The target is 50S ribosomal protein L17 from Holosporaceae, a component of the large subunit of the bacterial ribosome. The site of interest is a helical surface where hydrophobic side chains lie among charged ones, and the binder is a nanobody.

Target sequence: MRHKQNKSKLNMKGGHRKSLFMNLSKSLIKTISDDKKIKTTLAKAKAFKPKVERMITTMKGFDSDEKIASVRRAVSFFGDKEFVMKHISLVSDKYKDRNGGYTRIIKLPRRKSDGSKMCFVELV

Starting nanobody sequence: EVQLVESGGGLVQAGGSLRLSCVASGISSLSPINAWYRQPPGNERDWVATIIDTVLFDADSVKGRFTVSRDNAKNTLYLQMNSLEPEDTATYYCWDHKQKIWGQGTLVTVSS

The predicted pose of the binder on its target:
Amino acid sequence: MRHKQNKSKLNMKGGHRKSLFMNLSKSLIKTISDDKKIKTTLAKAKAFKPKVERMITTMKGFDSDEKIASVRRAVSFFGDKEFVMKHISLVSDKYKDRNGGYTRIIKLPRRKSDGSKMCFVELV
Amino acid sequence: EVQLVESGGGLVQAGGSLRLSCVASGISSLSPINAWYRQPPGNERDWVATIIDTVLFDADSVKGRFTVSRDNAKNTLYLQMNSLEPEDTATYYCWDHKQKIWGQGTLVTVSS
């Protein structure tokens, strides 16, 4: 049984939600250079984690026979060629020997303003 | 032992052209994936263009004005820069993806 209220909180209009998850994914990937983490709600983290992990797998194709296709697929997802070209080699290099499990969620106390469950998300 | 050496930088007037070279030593050939980056004065290193085999990907800021080519016999990567603007002023670096190395850079100054 699905509760509309829970779906409504996460079920924004498709273009708005796609942009949110794209921006969260960019923010996370950018931390590859400085080992920082991003802070977001647990609900958002759980929703974007499988998407960004699938994209990390795609970007690993940069070191394979599928390098051009991998670049094009990543550019399509992020909508930002410069971002992709600055990060795809770093991502491919970092995870060349790892299959899946590229991200970690670290739970935090609830946010005072609205009681939302918060977390950090970091690259493993 | 493996080195990349950029050259061909200098002072050029706006609207002009310049060709940069990046000579690789210590390896038998350049990898299939090479890139040019640039660092404007006081700013971070920005991506300019990447060539993968024969396919070019370029930054929007240089779209249609810069081209990348290789001469495998000379183990050299080139950046042909046309229609230069003062905003193209930077130190230009080449990058080889397989070796994970940068060159020392070559300064390009575009005067108005």

Residues are numbered sequentially along each chain, not by an antibody scheme. Every structure and every effect on binding described here comes from computation, not from experiment.

In the starting model, the nanobody's CDR2 loop covers a largely hydrophobic patch. Its I52 rests on target K67 and I68, V55 on I68, F57 on V71 and T50 on M85, while D58 forms a salt bridge and a backbone hydrogen bond with target K81. From CDR1, I33 touches target F62 and K67. From CDR3, H97 lies against target F62 and S89 and hydrogen-bonds to D63. The framework also takes part: W47 spreads over target K81, E82, M85 and K86, and D46 sits near the like-charged E82.

## Design 1: position 32

Our model estimates that changing P to R at position 32, in CDR1, leaves binding about the same. The proline only grazes target K67, and the arginine finds no lasting partner. Binder I33 loses its contacts with target F62 and K67, and binder H97 its hydrogen bond to target D63. The contacts do not explain why these losses cost so little. The starting sequence remains the best design so far.

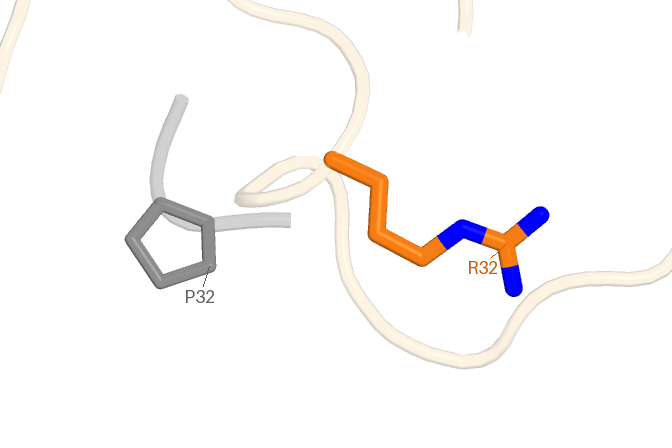
P to R at position 32, with the old binder laid onto the new pose, the old side chain in gray and the new in orange; target residues, blue in these close-ups, are too distant to appear. Here and below, any dashes link polar atoms that lie close in one sampled model; the text counts only contacts that most of the models share.

## Design 2: position 57

The variant with F to R at position 57, in CDR2, is predicted to perform far worse against the target than the best design so far. The phenylalanine packs against target V71. With arginine, the model cannot place the binder reliably, so there are no new contacts to interpret. A plausible reason is that a positive charge suits a hydrophobic patch poorly, especially with target R72 and K81 nearby. F57 stays.

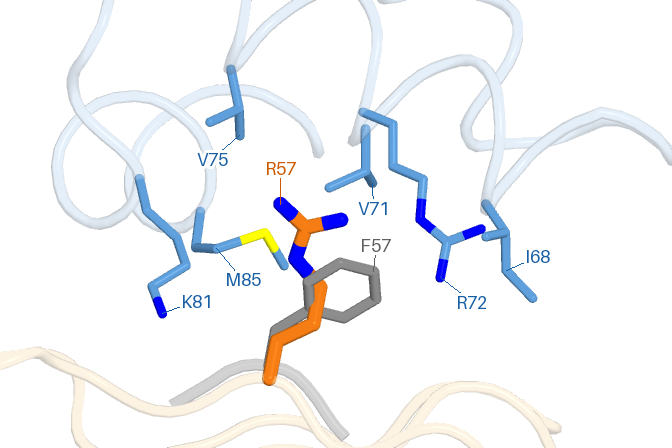
F to R at position 57, with the variant laid onto the earlier design's pose near target I68, V71, R72, V75, K81 and M85.

## Design 3: position 50

As a result of changing T to R at position 50, in CDR2, much of the predicted affinity is lost. The threonine rests on target M85. The arginine does too, and even adds a hydrogen bond to the M85 backbone. An extra bond need not make a better interface: the long, charged side chain is probably hard to accommodate beside the methionine, and burying a charge means stripping away its water. The change is dropped.

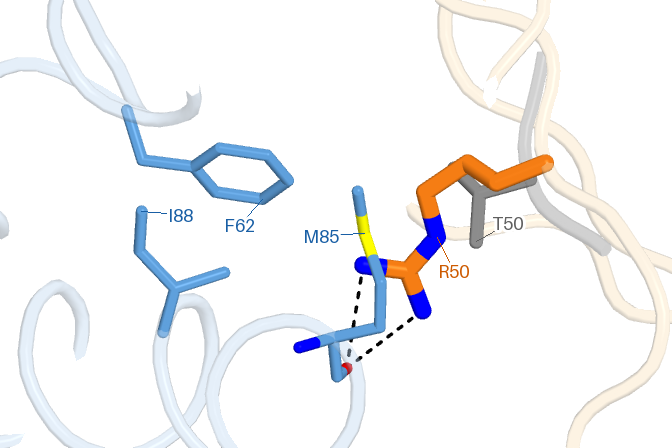
T to R at position 50, shown with target F62, M85 and I88.

## Design 4: position 50

Changing T to S at position 50 is computed to be roughly neutral for affinity. Serine lacks threonine's methyl group and only brushes target M85. Meanwhile, binder A59 settles against target E82, and binder D46 is no longer close to that like charge. Together with the arginine result, this suggests that small size matters more here than close contact with M85. With no clear gain, T50 stays.

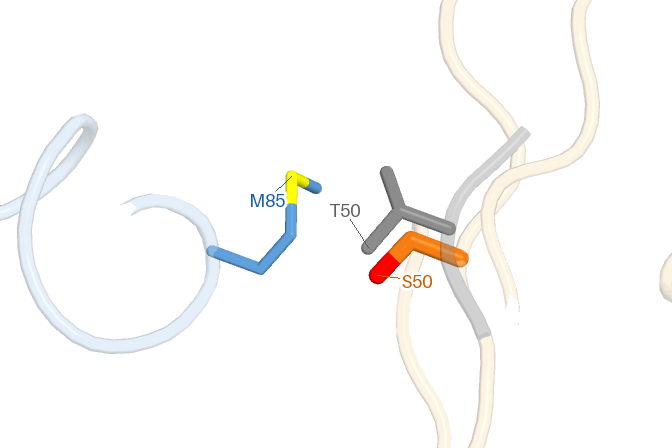
T to S at position 50, shown with target M85.

## Design 5: position 32

Our model estimates that changing P to A at position 32 strengthens binding. Alanine, like proline, makes only glancing contact with target K67. The new interaction lies elsewhere, in a hydrogen bond from binder H97 to target S89. The benefit therefore seems indirect, perhaps because replacing the rigid proline ring with a methyl group lets the loops settle differently. This becomes the best design so far, and A32 is carried forward.

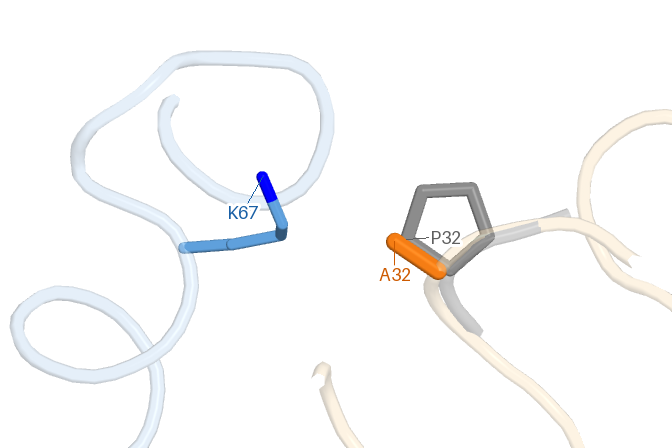
P to A at position 32, shown with target K67.

## Design 6: position 57

With F to V at position 57, the nanobody is predicted to perform worse than the best design so far. In that design, the phenylalanine lies against target V71 and K81. Valine keeps K81 and picks up M85 but no longer reaches V71, and a new contact between binder K100 and target D93 does not compensate. Since both arginine and valine fall short, the position appears to need a side chain that is large as well as hydrophobic. F57 is retained.

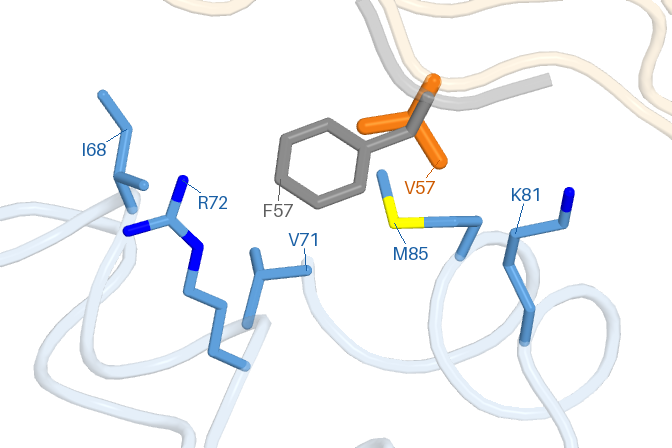
F to V at position 57, shown with target I68, V71, R72, K81 and M85.

## Design 7: position 97

Changing H to R at position 97, in CDR3, brings a gain in predicted affinity. The histidine packs on target F62 and S89 and hydrogen-bonds to D63 and S89. Arginine preserves the packing and trades those hydrogen bonds for salt bridges with target D63 and D93. Binder W95 also comes to rest on target S89.

Histidine is shorter and mostly uncharged at neutral pH, whereas arginine's long, positive side chain can engage both aspartates. That match probably accounts for the gain. The best design so far now carries A32 and R97.

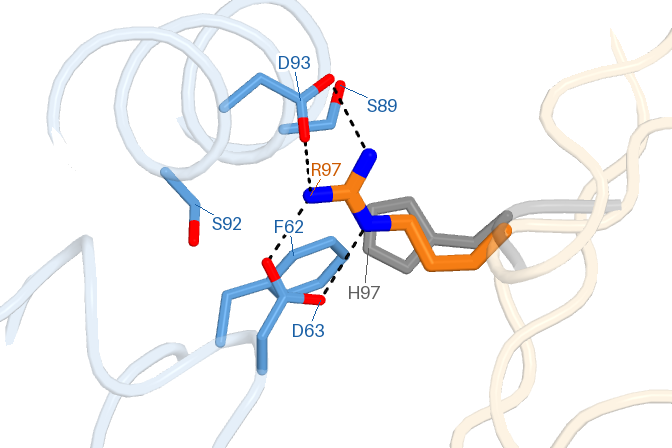
H to R at position 97, shown with target F62, D63, S89, S92 and D93.

## Design 8: position 28

The prediction for S to P at position 28, in CDR1, is essentially unchanged affinity. Neither residue makes sustained contact with the target. Proline restricts the backbone, but this part of the loop seems to accept the restriction without benefiting from it. The change is not kept.

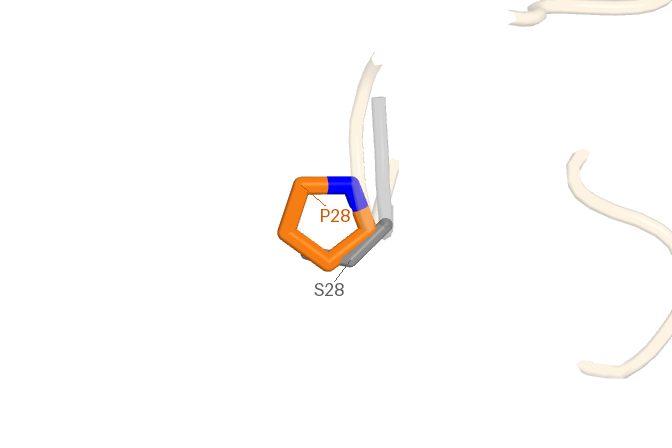
S to P at position 28, with no target residue near enough to be drawn.

## Design 9: position 95

Our model estimates that changing W to H at position 95, in CDR3, weakens binding greatly. The tryptophan lies against target S89, while the smaller, more polar histidine holds no contact with the target. The effects spread: binder I33 leaves target F62 and K67, W47 leaves target K86, and R97 ends up near the like-charged target K67. Binder F57 does gain a contact with target M85. The large ring may therefore support the surrounding binding surface as well as touching the target. W95 stays.

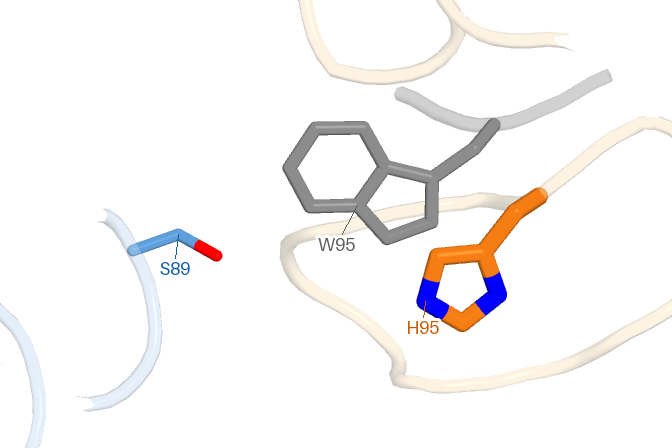
W to H at position 95, shown with target S89.

## Design 10: position 58

The variant with D to Y at position 58, in CDR2, is expected to bind about as well as the best design so far. Tyrosine gives up the salt bridge with target K81 but keeps the backbone hydrogen bond to it.

Elsewhere, binder Y37 gains a hydrogen bond to the backbone of target M85, and W95 meets target F62. On the other side of the balance, binder W47 loses target K86, F57 loses target R72, and binder K63 approaches the like-charged target K81. The salt bridge seems dispensable, or its loss is offset. D58 is retained.

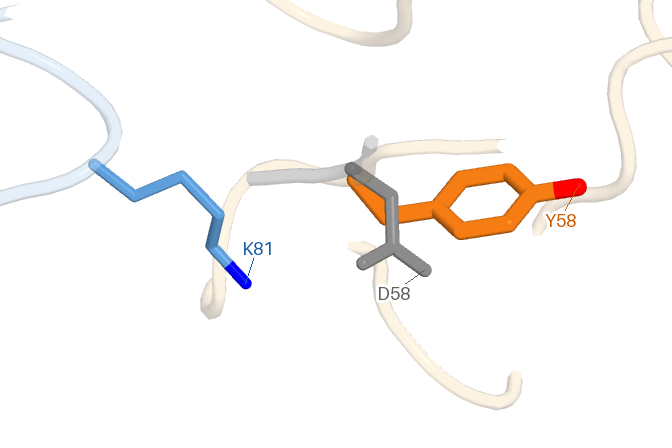
D to Y at position 58, shown with target K81.

## Design 11: position 97

As a result of changing R to N at position 97, predicted affinity falls. Asparagine still packs on target F62 and forms a hydrogen bond to S89, but the salt bridges with D63 and D93 disappear. Binder W95 also loses target S89, and F57 loses target R72. Like histidine, this shorter, neutral side chain does less well than arginine, which supports the inference that reach and positive charge matter here. R97 stays.

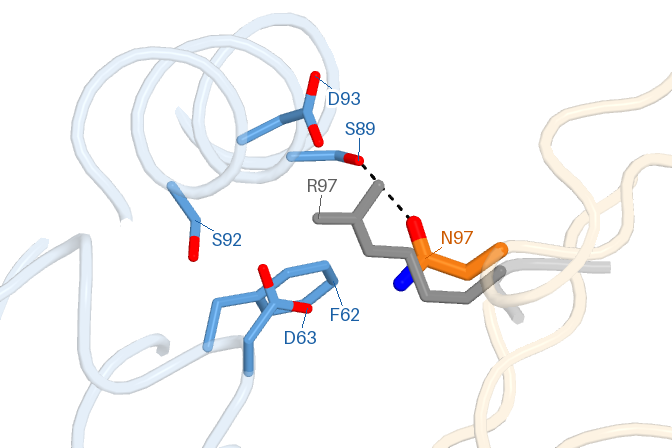
R to N at position 97, shown with target F62, D63, S89, S92 and D93.

## Design 12: position 99

Changing Q to E at position 99, in CDR3, is modelled as having little effect on affinity. The glutamine has no stable target partner, and neither does the glutamate. Although close in sequence to R97, the added negative charge apparently sits too far from the interface to matter. It is not carried forward.

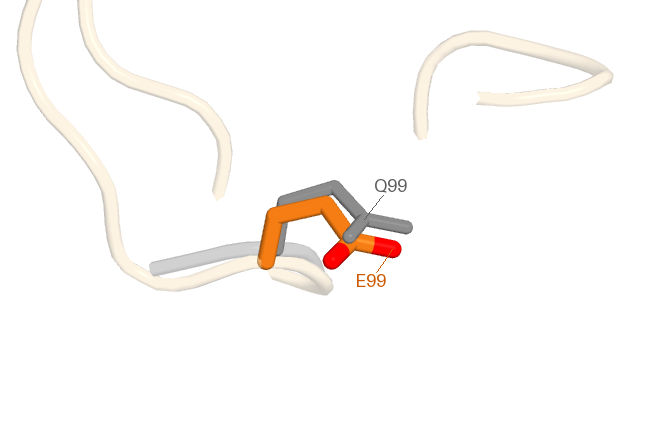
Q to E at position 99, with no target residue within drawing range.

## Design 13: position 53

Our model estimates that changing D to Y at position 53, in CDR2, makes little difference to binding. The aspartate just skims target K67 and I68. Tyrosine packs against K67, as aromatic rings often do along a lysine's hydrocarbon chain, and binder A32 also closes on K67. However, binder W47 loses target K86, and binder K63 comes near target K81. The gains and losses may simply cancel, and D53 stays.

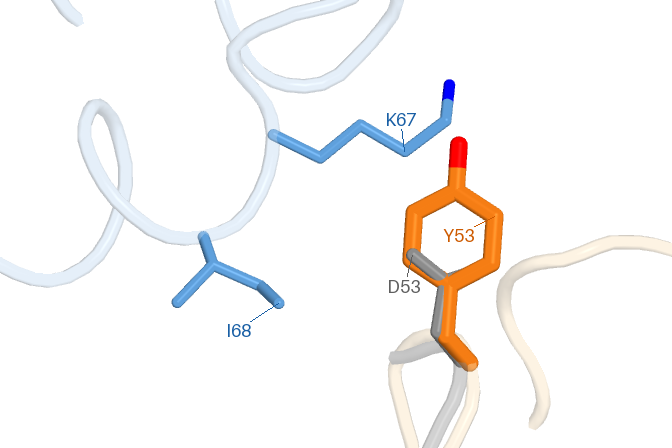
D to Y at position 53, shown with target K67 and I68.

## Design 14: position 59

With A to K at position 59, in CDR2, the nanobody is predicted to perform on par with the best design so far. The alanine rests on target E82, and the lysine forms a salt bridge with it. Salt bridges exposed to water often add little, and here binder K63 also moves near the like-charged target K81. Either could explain the lack of gain. A59 is retained.

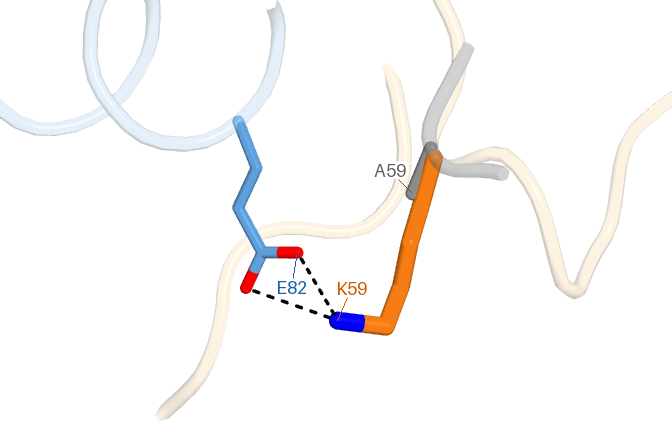
A to K at position 59, shown with target E82.

## Design 15: position 32

Changing A to S at position 32 causes a large loss of predicted affinity. The light touch on target K67 disappears, and the binder shifts its pose. Its I33 comes away from target F62 and K67, and D46 loses a salt bridge with target K86, while I52 gains target V71 and F57 gains target M85.

This is a striking response to one added hydroxyl group, and the contacts do not fully explain it. Arginine here also cost I33 its contacts yet was about neutral in the starting design, so neither polarity nor that loss offers a simple rule. A32 stays.

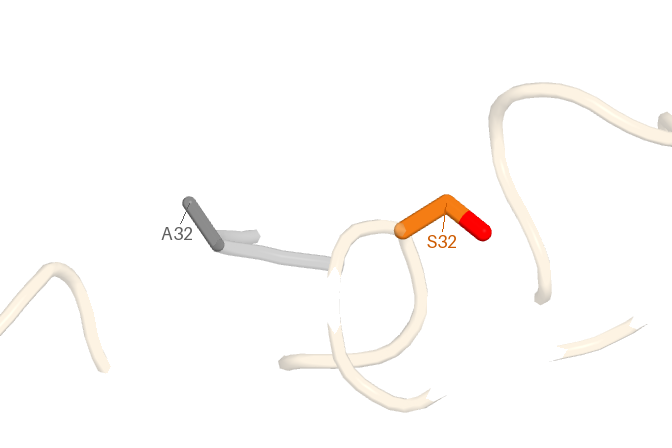
A to S at position 32, with the old binder laid onto the new pose and no target residue close enough to show.

## Design 16: position 58

Changing D to N at position 58 is computed to be about neutral for affinity. Asparagine keeps nearly the same shape without the charge, so the salt bridge with target K81 goes while the backbone hydrogen bond survives. As with tyrosine, binder Y37 gains a hydrogen bond to the backbone of target M85, and W47 loses target K86. Both results suggest that the charge here is not essential. The change is not adopted.

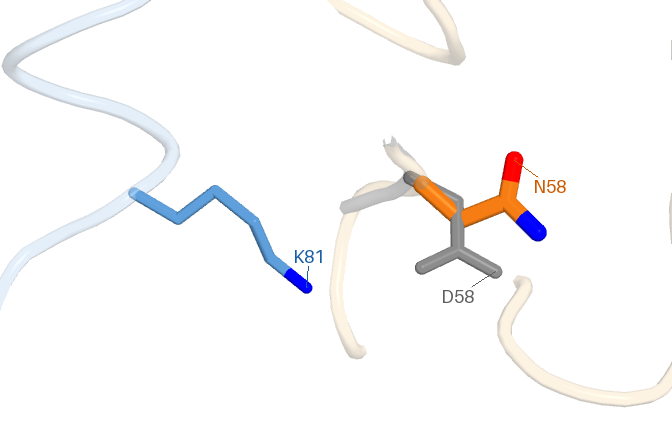
D to N at position 58, shown with target K81.

## The best design and what the target wants

The best design overall combines P to A at position 32 with H to R at position 97. It is predicted to bind better than the starting nanobody, and its interface is modelled with confidence.

Final nanobody sequence: EVQLVESGGGLVQAGGSLRLSCVASGISSLSAINAWYRQPPGNERDWVATIIDTVLFDADSVKGRFTVSRDNAKNTLYLQMNSLEPEDTATYYCWDRKQKIWGQGTLVTVSS

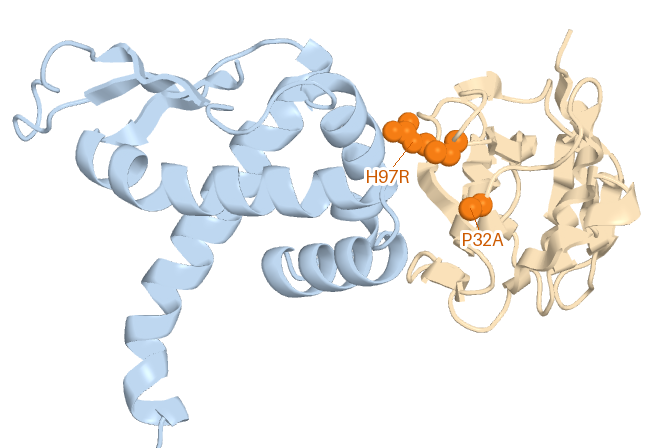
The final complex, with the target in pale blue, the binder in pale orange and the changed side chains, A32 and R97, as orange spheres.

The predictions favor a binder that covers the target's hydrophobic residues and supplies positive charge to its D63 and D93. Binder position 97 does best with arginine, which bridges those aspartates while lying on target F62 and S89. Position 57 favors a large hydrophobic ring against target V71, and position 95 favors tryptophan over histidine beside target S89. Position 50 needs to stay small next to target M85, and position 32 does best with alanine, probably for indirect reasons.

Binder I33, W47, I52 and V55 provide further hydrophobic contact, while D46 and K100 form salt bridges with target K86 and D93, although none of these positions is varied here. Positions 28, 53, 58, 59 and 99 tolerate the changes tried without a clear gain.

The predictions argue against arginine at 50 or 57, smaller side chains at 57, 95 or 97, and serine at 32. Positive charge appears to pay off where it reaches the pair of target aspartates, and to be costly beside target V71 and M85.